# Changes to a minibinder against a phosphotriesterase-related protein

The target is a phosphotriesterase-related protein from Actinomycetota.

Target sequence: MNRRLPTGLVDTHVHTAPDVIPRLMTDSQLAAAVDAAGYRAVVLKSHHTVTAARATMAQEHAVDAQILGGAVLNVQATGGINPHAVDTALRLGGRVIWMPTITAANQVRHAAEKGITSGNLQRLGRIEGPGLSVLDDEGRPTADVCRVLDLVAAAGATLATGHIGPAEIMQVVPEARRRGVPNVLVTHPEHSCVGLGLDDQLELAGLGGVWFERVFAVTLPTSDEVPLQSIAEAIRTVGVDSTVMATDFGQAHNVSPVVGLQQYVDAMRDRGFSQADIEAMTVHNPSEALALDAPARAAEAGT

Starting binder sequence: SDESERLRRKLEQLLRGLRALGADDEDAEELIEAIEEFLDKNEEFDPSTLDEYKKLVKAAIKMIRDLDEFDS

Structure prediction before any mutation:
Amino acid sequence: MNRRLPTGLVDTHVHTAPDVIPRLMTDSQLAAAVDAAGYRAVVLKSHHTVTAARATMAQEHAVDAQILGGAVLNVQATGGINPHAVDTALRLGGRVIWMPTITAANQVRHAAEKGITSGNLQRLGRIEGPGLSVLDDEGRPTADVCRVLDLVAAAGATLATGHIGPAEIMQVVPEARRRGVPNVLVTHPEHSCVGLGLDDQLELAGLGGVWFERVFAVTLPTSDEVPLQSIAEAIRTVGVDSTVMATDFGQAHNVSPVVGLQQYVDAMRDRGFSQADIEAMTVHNPSEALALDAPARAAEAGT
Amino acid sequence: SDESERLRRKLEQLLRGLRALGADDEDAEELIEAIEEFLDKNEEFDPSTLDEYKKLVKAAIKMIRDLDEFDS
């Protein structure tokens, strides 16, 4: 029996065109698709561009759904961990600021350990050297990271962990919360380049305002092929209340994010999650993680 | 059959991904060409080609995994 998706869905993680590689759909096409599907919001992510302004333009194609963006702190997108770029993205209405992804030192190290010598690093921009570190020599968040955290906190925006590693996550997330960042989104902890263990996730959940973005894409044969059962067990161990279900779709080889989220929800229903659980993970939790019910930033913000 | 049509749709999706990810990769360009030639020769599905469909799908999945692992 087909169960319908909840109304008011939020997908926190979608890749769209324009991009340095072809994408399945444009910002405008995604905006129209999610609006027609009754979504509350969708977040546009790009490794190589700031998506804050792109989301504002794409909003023209959605009547009810909010089209949101931000900035990923990669060398190519922002010049690295750049508080000036963060300030501008937030003033443009950016909702999510991600720590580095393709230029994270953790990802560079992970690629080297796996012997990956081609593909995305060449297509999406190549860096030479060890990549961006978010910690200083004493193992604490760098001064630039702390300035970013202060800007995110002041804007009431969301910090996402991107592709920084477990040791970095365990330093940056508590520091973000201490500095008043209202919501932290732990980007796909199941992805092999992140690999955040369940004990660490439980510790972070205890801080409050920390959400685990469990993405459908990591389950696919074209990715890590993480068993859906492993995701279901992570949700039960760490909690429905802290889980955000997202797709991380937009790749040309995948179905649309709207179809993908339906498949992901059906897979979790098959694994015994109730309608209330699904609504929490696809509507309420991501709405809270993005502060969708909070009033707009004070009058001098750029809107 | 349903399997045959599903495999063709999957191969066409994977081909889209290979074109997106592999434009400057010599092995990916070779695989793209092989898939394009196969699909062109088999515009209508022939059950006798089922093993070749499975082989090409498996190769495309592996190639995409290697090229796209960090596009998250």
């Amino acid at each position: 029996m087909n169960r319908r998706l909840p109304t008011g869905l939020v997908d926190t993680h979608v890749h769209t065109a324009p991009d340095v590689i072809p994408r399945l759909m444009t910002d405008s096409q995604l905006a129209a698709a999610v609006d027609a599907a009754g979504y509350r919001a969708v977040v546009l992510k790009s490794h190589h561009t700031v998506t804050a302004a792109r989301a504002t333009m794409a909003q023209e194609h959605a009547v009810d759904a909010q089209i949101l963006g931000g900035a990923v702190l990669n060398v190519q997108a922002t010049g690295g961990i750049n508080p000036h770029a963060v300030d501008t993205a937030l003033r443009l209405g950016g909702r999510v600021i991600w720590m580095p992804t393709i230029t994270a030192a953790n990802q560079v190290r992970h690629a080297a350990e796996k012997g990956i010598t081609s593909g995305n690093l060449q297509r999406l921009g190549r860096i030479e050297g060890p990549g961006l570190s978010v910690l200083d020599d004493e193992g604490r968040p760098t001064a630039d990271v702390c300035r970013v955290l202060d800007l995110v906190a002041a804007a009431g925006a969301t910090l996402a962990t991107g592709h920084i590693g477990p040791a970095e996550i365990m330093q940056v997330v508590p520091e973000a919360r201490r500095r008043g960042v209202p919501n932290v989104l732990v980007t796909h902890p199941e992805h092999s380049c992140v690999g955040l263990g369940l004990d660490d996730q439980l510790e972070l959940a205890g801080l409050g305002g920390v959400w685990f973005e469990r993405v459908f894409a990591v389950t696919l044969p074209t990715s890590d092929e993480v068993p859906l059962q492993s995701i279901a067990e992570a949700i039960r161990t760490v909690g429905v209340d802290s889980t955000v279900m997202a797709t991380d779709f937009g790749q040309a080889h995948n179905v649309s994010p709207v179809v993908g989220l339906q498949q992901y929800v059906d897979a979790m229903r098959d694994r015994g999650f109730s309608q209330a659980d699904i609504e929490a993970m696809t509507v309420h939790n991501p709405s809270e993680a993005l502060a969708l019910d909070a009033p707009a930033r004070a009058a001098e913000a750029g809107t | 059959s349903d399997e045959s049509e599903r495999l063709r749709r999957k191969l066409e999706q994977l081909l889209r991904g290979l074109r997106a990810l592999g434009a400057d990769d010599e092995d990916a360009e070779e695989l793209i060409e092989a898939i394009e030639e196969f699909l062109d020769k088999n515009e209508e599905f022939d059950p006798s080609t089922l093993d070749e469909y499975k082989k090409l799908v498996k190769a495309a999945i592996k190639m995409i995994r290697d090229l796209d692992e960090f596009d998250s």

Every structure and effect reported here is computed, not measured.

## Round 1: p.Ala20Val, p.Leu67Phe and p.Glu69Ile

The prediction for these changes is impaired binding relative to the starting design, which remains the current lead. Val20 adds contact with target Ala252, but Phe67 trades a backbone hydrogen bond to target Asn120 for packing, and Ile69 loses a salt bridge to target Lys114. Binder Arg16 also releases target Ala252. The polar losses may outweigh the new packing, although no change is isolated.

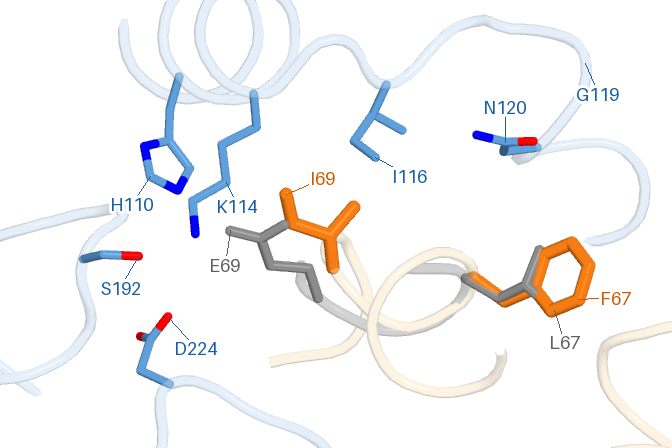
The p.Glu69Ile and p.Leu67Phe sites (old side chains gray, new orange) with target His110, Lys114, Ile116 and Asn120 (blue). Throughout, dashed lines are the polar contacts of just the one model drawn; the text follows the consensus of the predictions, so the two can differ.

## Round 2: p.Arg65Tyr and p.Asp71His

The binder carrying this pair underperforms the current lead in predicted binding. In helix 3, Tyr65 hydrogen-bonds to target Lys114 but gives up arginine's links to target Pro221 and Glu225. In the terminal loop, His71 loses aspartate's salt bridge to target Arg23 and hydrogen bond to target His47. Removing either complementary charge could explain the decline.

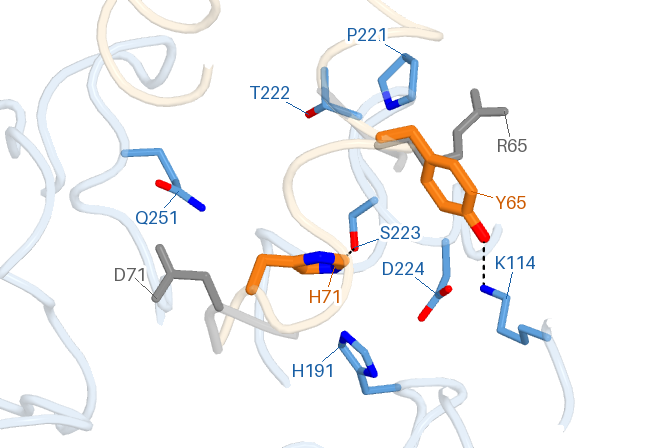
The p.Asp71His and p.Arg65Tyr sites with target Lys114, His191, Thr222 and Ser223.

## Round 3: p.Ser72Val

Against the target, p.Ser72Val makes for an essentially unchanged binder in the prediction, and it is not kept. The terminal valine exchanges serine's hydrogen bond to target His191 for packing against His191 and Asp248. Its backbone still bonds to target Lys45 and His163, though no longer to His47. Gains and losses appear to balance.

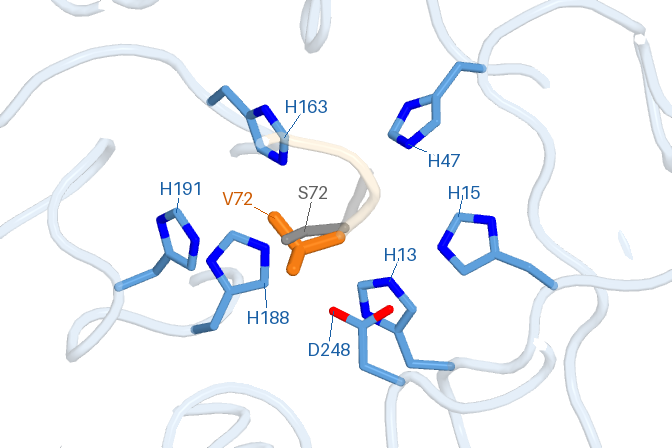
The p.Ser72Val site with target His163, His188, His191 and Asp248.

## Round 4: p.Arg65Met

With p.Arg65Met, the design is expected to be a far poorer binder than the current lead. Methionine still rests against target Thr222, but it forms neither the hydrogen bond to the target Pro221 backbone nor the salt bridge to target Glu225. This isolated change suggests that a long side chain is insufficient without arginine's charged, hydrogen-donating tip.

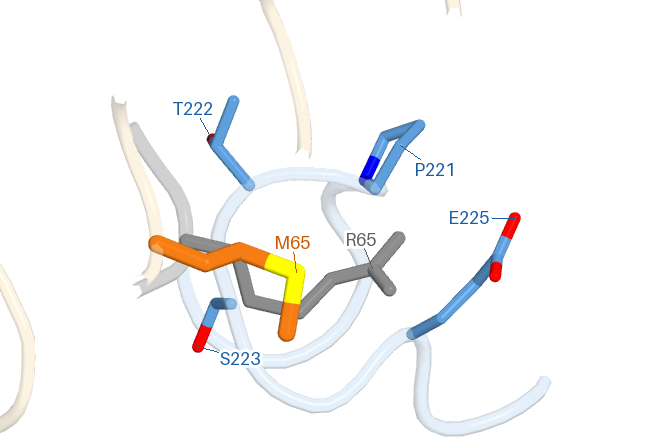
The p.Arg65Met site with target Pro221, Thr222 and Glu225.

## Round 5: p.Ala20Met, p.Leu67Glu and p.Ser72His

The computed result for this set is impaired binding. His72 hydrogen-bonds to target His163, His188 and His191, and Met20 reaches target Ala252. However, Glu67 loses the backbone bond to target Asn120, and binder Arg16 stops packing against target Ala252. A richer network at the terminus thus does not ensure a better design, though the responsible change is unclear.

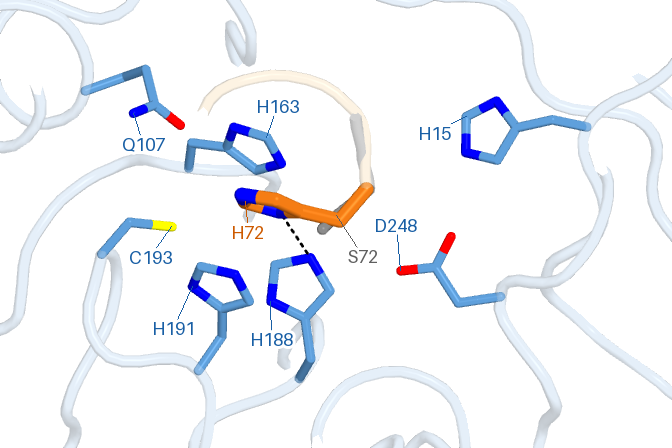
The p.Ser72His site with target His163, His188, His191 and Cys193.

## Round 6: p.Gln13Asn, p.Glu69Ala and p.Ser72Val

The binder carrying these changes outperforms the current lead in modelled binding, and all three are carried forward. Asn13, like glutamine, only grazes the target. Ala69 loses the salt bridge to target Lys114 but removes a negative charge near target Asp224. Val72 packs among the target histidines with its backbone bonds intact, and binder Arg16 gains a bond to the target Asn254 backbone.

Relief of charge repulsion may help, yet Ile69 also removes that charge in the unfavorable round 1 set, and Val72 alone is neutral. Credit therefore belongs to the combination.

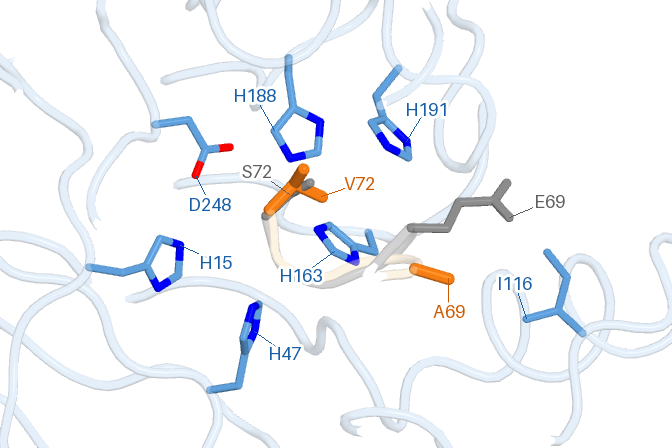
The p.Ser72Val and p.Glu69Ala sites with target Ile116, His163, His188 and His191.

## Round 7: p.Gly17Thr

Against the target, p.Gly17Thr is predicted to make a far worse binder. Gly17 in helix 1 lies lightly against target Ala252 and His253. Threonine packs against His253, but hydrogen bonds disappear between binder Arg16 and target Ala252 and Asn254, and between binder Leu21 and target Asn120. The branched side chain plausibly prevents the helix from approaching closely.

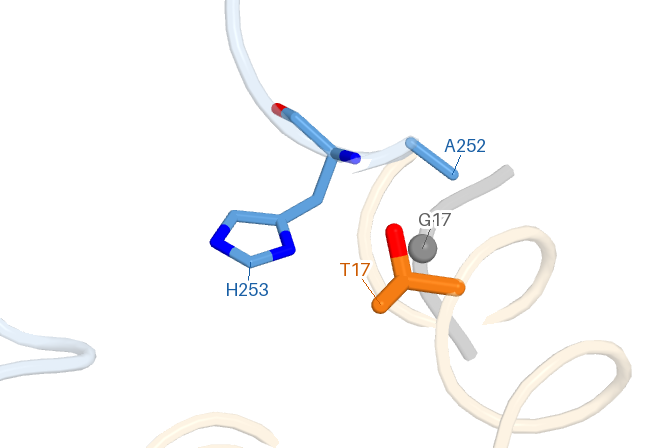
The p.Gly17Thr site with target Ala252 and His253.

## Round 8: p.Leu21Thr and p.Phe70Asn

With this pair, binding is expected to be on par with the current lead, which is retained. Thr21 adds a side-chain hydrogen bond to target Asn120. In the loop, Asn70 sheds most of phenylalanine's broad packing but keeps contact with target Gln107 and hydrogen-bonds to target His110. The new polar contacts may offset the missing ring.

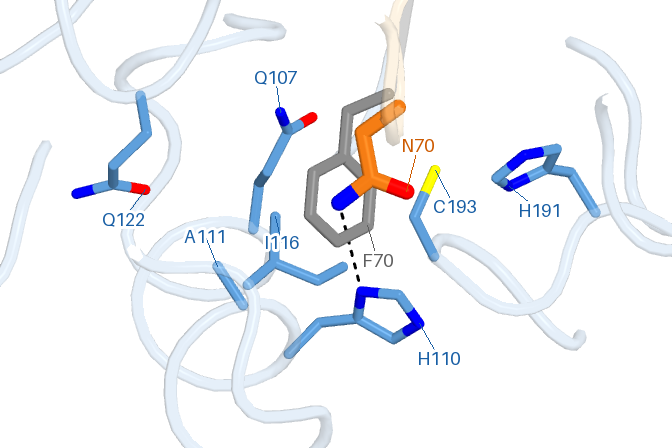
The p.Phe70Asn site with target Gln107, His110, Ala111 and Ile116.

## Round 9: p.Arg16Phe

The prediction for p.Arg16Phe is severely impaired binding. Phenylalanine preserves the packing of helix 1 against target Ala252 but cannot donate arginine's hydrogen bonds to the target backbone at Ala252 and Asn254. This target loop apparently needs a hydrogen-bond donor more than a hydrophobic neighbor.

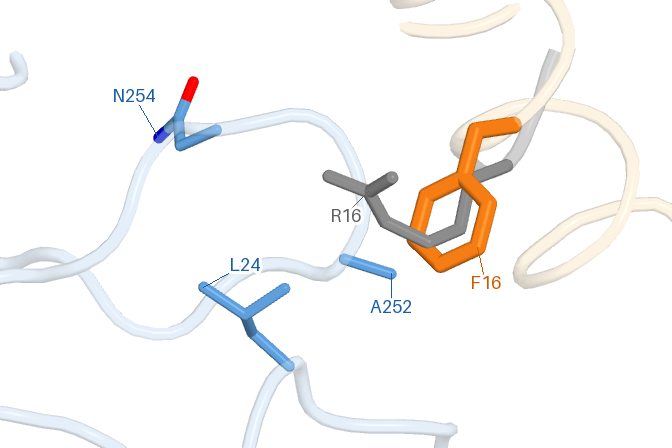
The p.Arg16Phe site with target Leu24, Ala252 and Asn254.

## Round 10: p.Glu5Arg and p.Lys10Tyr

The binder carrying these helix 1 changes surpasses the current lead in predicted binding and replaces it. Position 5 has no persistent target contact before or after, and Tyr10 gains only a marginal contact with target Pro221. The contacts do not explain the improvement.

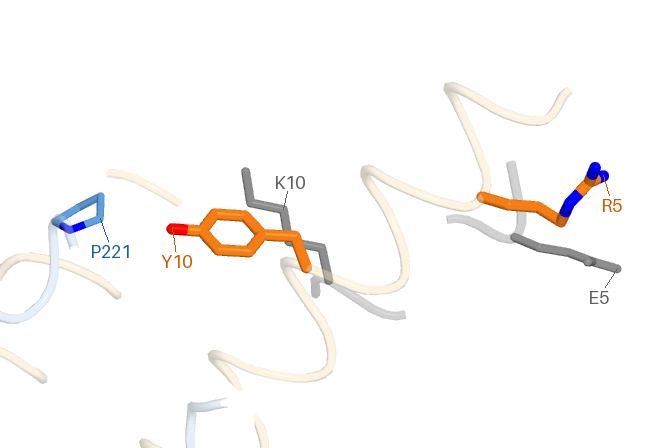
The p.Lys10Tyr and p.Glu5Arg sites with target Pro221.

## Round 11: p.Arg16Ser and p.Leu21Ala

Against the target, this pair is computed to make a worse binder. Ala21 preserves the backbone bond to target Asn120, whereas Ser16 loses the bonds to target Ala252 and Asn254. Binder Ala69 and Phe70 also lose their contacts with target Gln122. Serine is probably too short to stand in for arginine, although Ala21 may contribute.

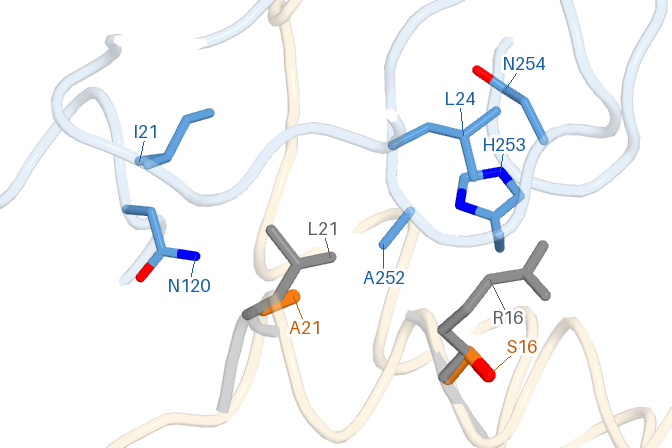
The p.Arg16Ser and p.Leu21Ala sites with target Asn120, Ala252 and Asn254.

## Round 12: p.Arg16Tyr, p.Leu21Ala and p.Leu67Arg

With these changes, the design is expected to bind far more poorly than the current lead. Tyr16 lies against target Ala252 without arginine's hydrogen bonds. Ala21 and Arg67 both lose their backbone bonds to target Asn120, and Arg67 now sits against the like-charged target Arg123. The result echoes round 9, but any of the changes could contribute.

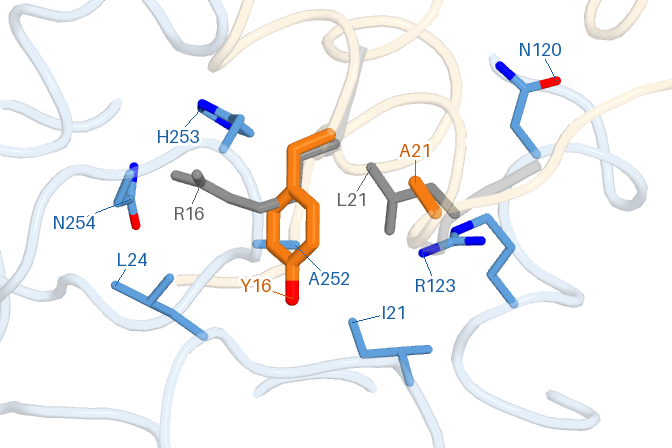
The p.Arg16Tyr and p.Leu21Ala sites with target Asn120, Arg123 and Ala252.

## Round 13: p.Arg65Leu and p.Asp71Glu

The modelled effect of this pair is greatly impaired binding. Leu65 contacts target Thr222 and Ser223 but cannot bond to the target Pro221 backbone. The longer Glu71 keeps the salt bridge to target Arg23 while losing the bond to target His47. Round 4 makes arginine's removal a plausible cause, without excluding an effect of Glu71.

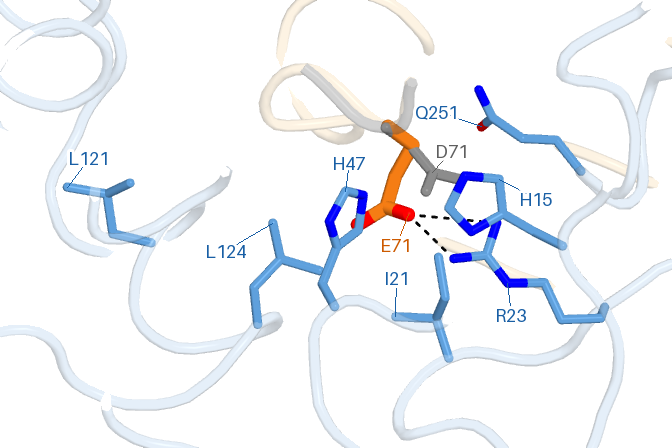
The p.Asp71Glu site with target Ile21, Arg23, His47 and Gln251.

## Round 14: p.Asp66Val

The binder carrying p.Asp66Val outperforms the current lead in computed binding, and the change is kept. In helix 3, Asp66 only brushes target Gly119, while valine also lightly contacts target Ile116, Ser118 and Gln122. A small nonpolar side chain may suit this uncharged patch better than a carboxylate, though such faint contacts explain little.

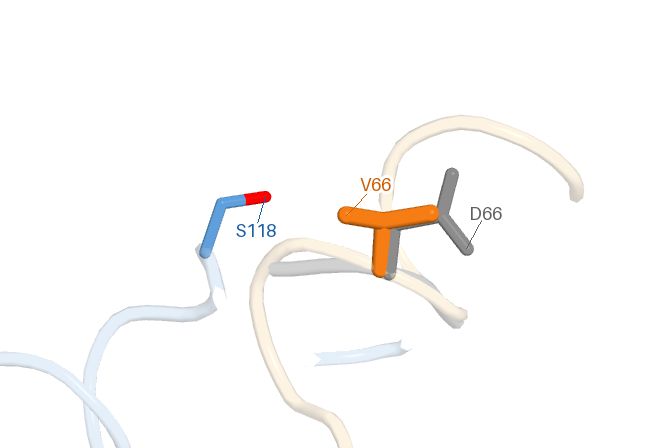
The p.Asp66Val site with target Ser118.

## Round 15: p.Ala20Phe, p.Leu67Met and p.Asp68Phe

Against the target, this set is predicted to yield a worse binder. Phe20 reaches target Ala252, and Met67 keeps a backbone bond to target Asn120. Phe68 replaces a hydrogen bond to target His253 with packing against target Ile21, Gln251 and His253. Binder Leu21 and Ala69 lose their backbone bonds to the target, suggesting that the added bulk disturbs the fit.

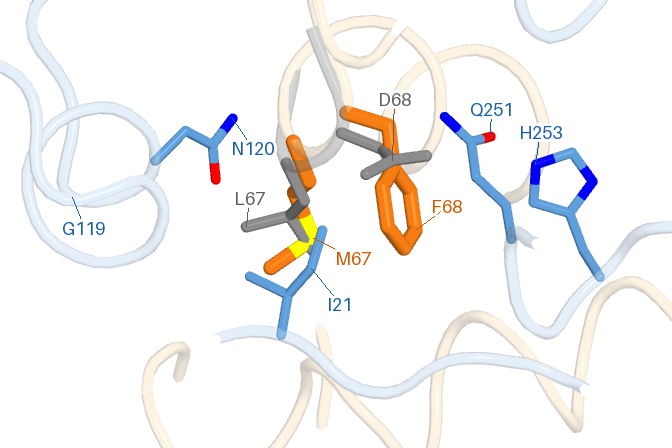
The p.Asp68Phe and p.Leu67Met sites with target Ile21, Asn120, Gln251 and His253.

## Round 16: p.Arg16Met, p.Arg65His and p.Val66Asp

With these changes, the design is expected to be a much poorer binder than the current lead. Met16 and His65 lose the arginines' hydrogen bonds to the target backbone, and His65 also lacks the salt bridge to target Glu225. Asp66 reverses the favorable change of round 14. Earlier rounds suggest that each could carry a cost.

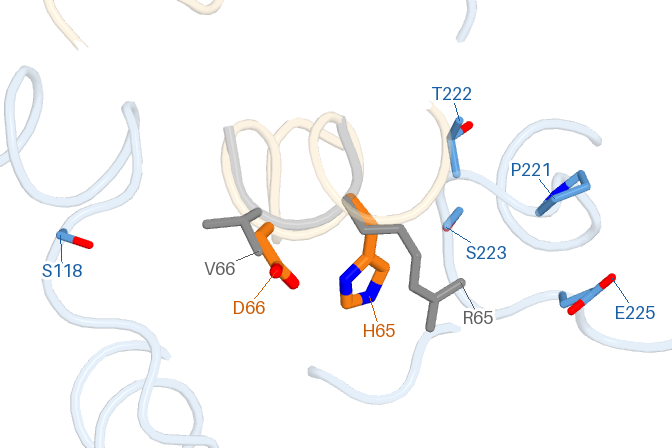
The p.Arg65His and p.Val66Asp sites with target Ser118, Pro221, Thr222 and Glu225.

## The design with p.Glu5Arg, p.Lys10Tyr, p.Gln13Asn, p.Asp66Val, p.Glu69Ala and p.Ser72Val

The round 14 design is the best overall. Its predicted binding is far better than that of the starting design, and its interface is modelled with confidence.

Final binder sequence: SDESRRLRRYLENLLRGLRALGADDEDAEELIEAIEEFLDKNEEFDPSTLDEYKKLVKAAIKMIRVLDAFDV

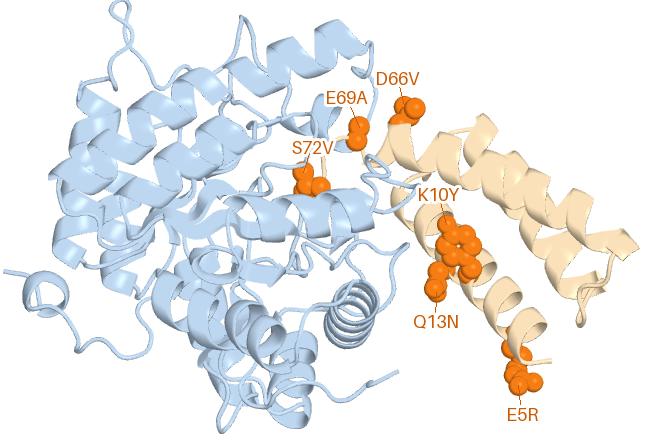
The final complex, with the target pale blue, the binder pale orange and side chains that differ from the start as orange spheres.

The predictions favor arginine at binder positions 16 and 65, where long hydrogen-bond donors reach the backbone of target loops. Arg16 bonds to target Ala252 and Asn254, while Arg65 bonds to target Pro221 and Ser223 and pairs with Glu225. Nearby, binder Ile61 and Ile64 supply nonpolar packing around target Thr222, and binder Asp68 bonds to target His253. The backbones of binder residues 21 and 67 hold target Asn120.

In the binder's terminal loop, the favored arrangement has a small Ala69, an acidic Asp71 facing target Arg23, and residue 72 bonding through its backbone to target Lys45, His47 and His163. Serine and valine perform similarly there. Binder Phe70 packs broadly, although asparagine is tolerated alongside Thr21. At the binder's periphery, valine is preferred to aspartate at 66, and Arg5 with Tyr10 helps for unexplained reasons.

The predictions disfavor replacing Arg16 or Arg65 and enlarging Gly17 to threonine. Sets that combine a bulkier binder residue 20 with a replacement of Leu67 also fare worse, even when they add packing.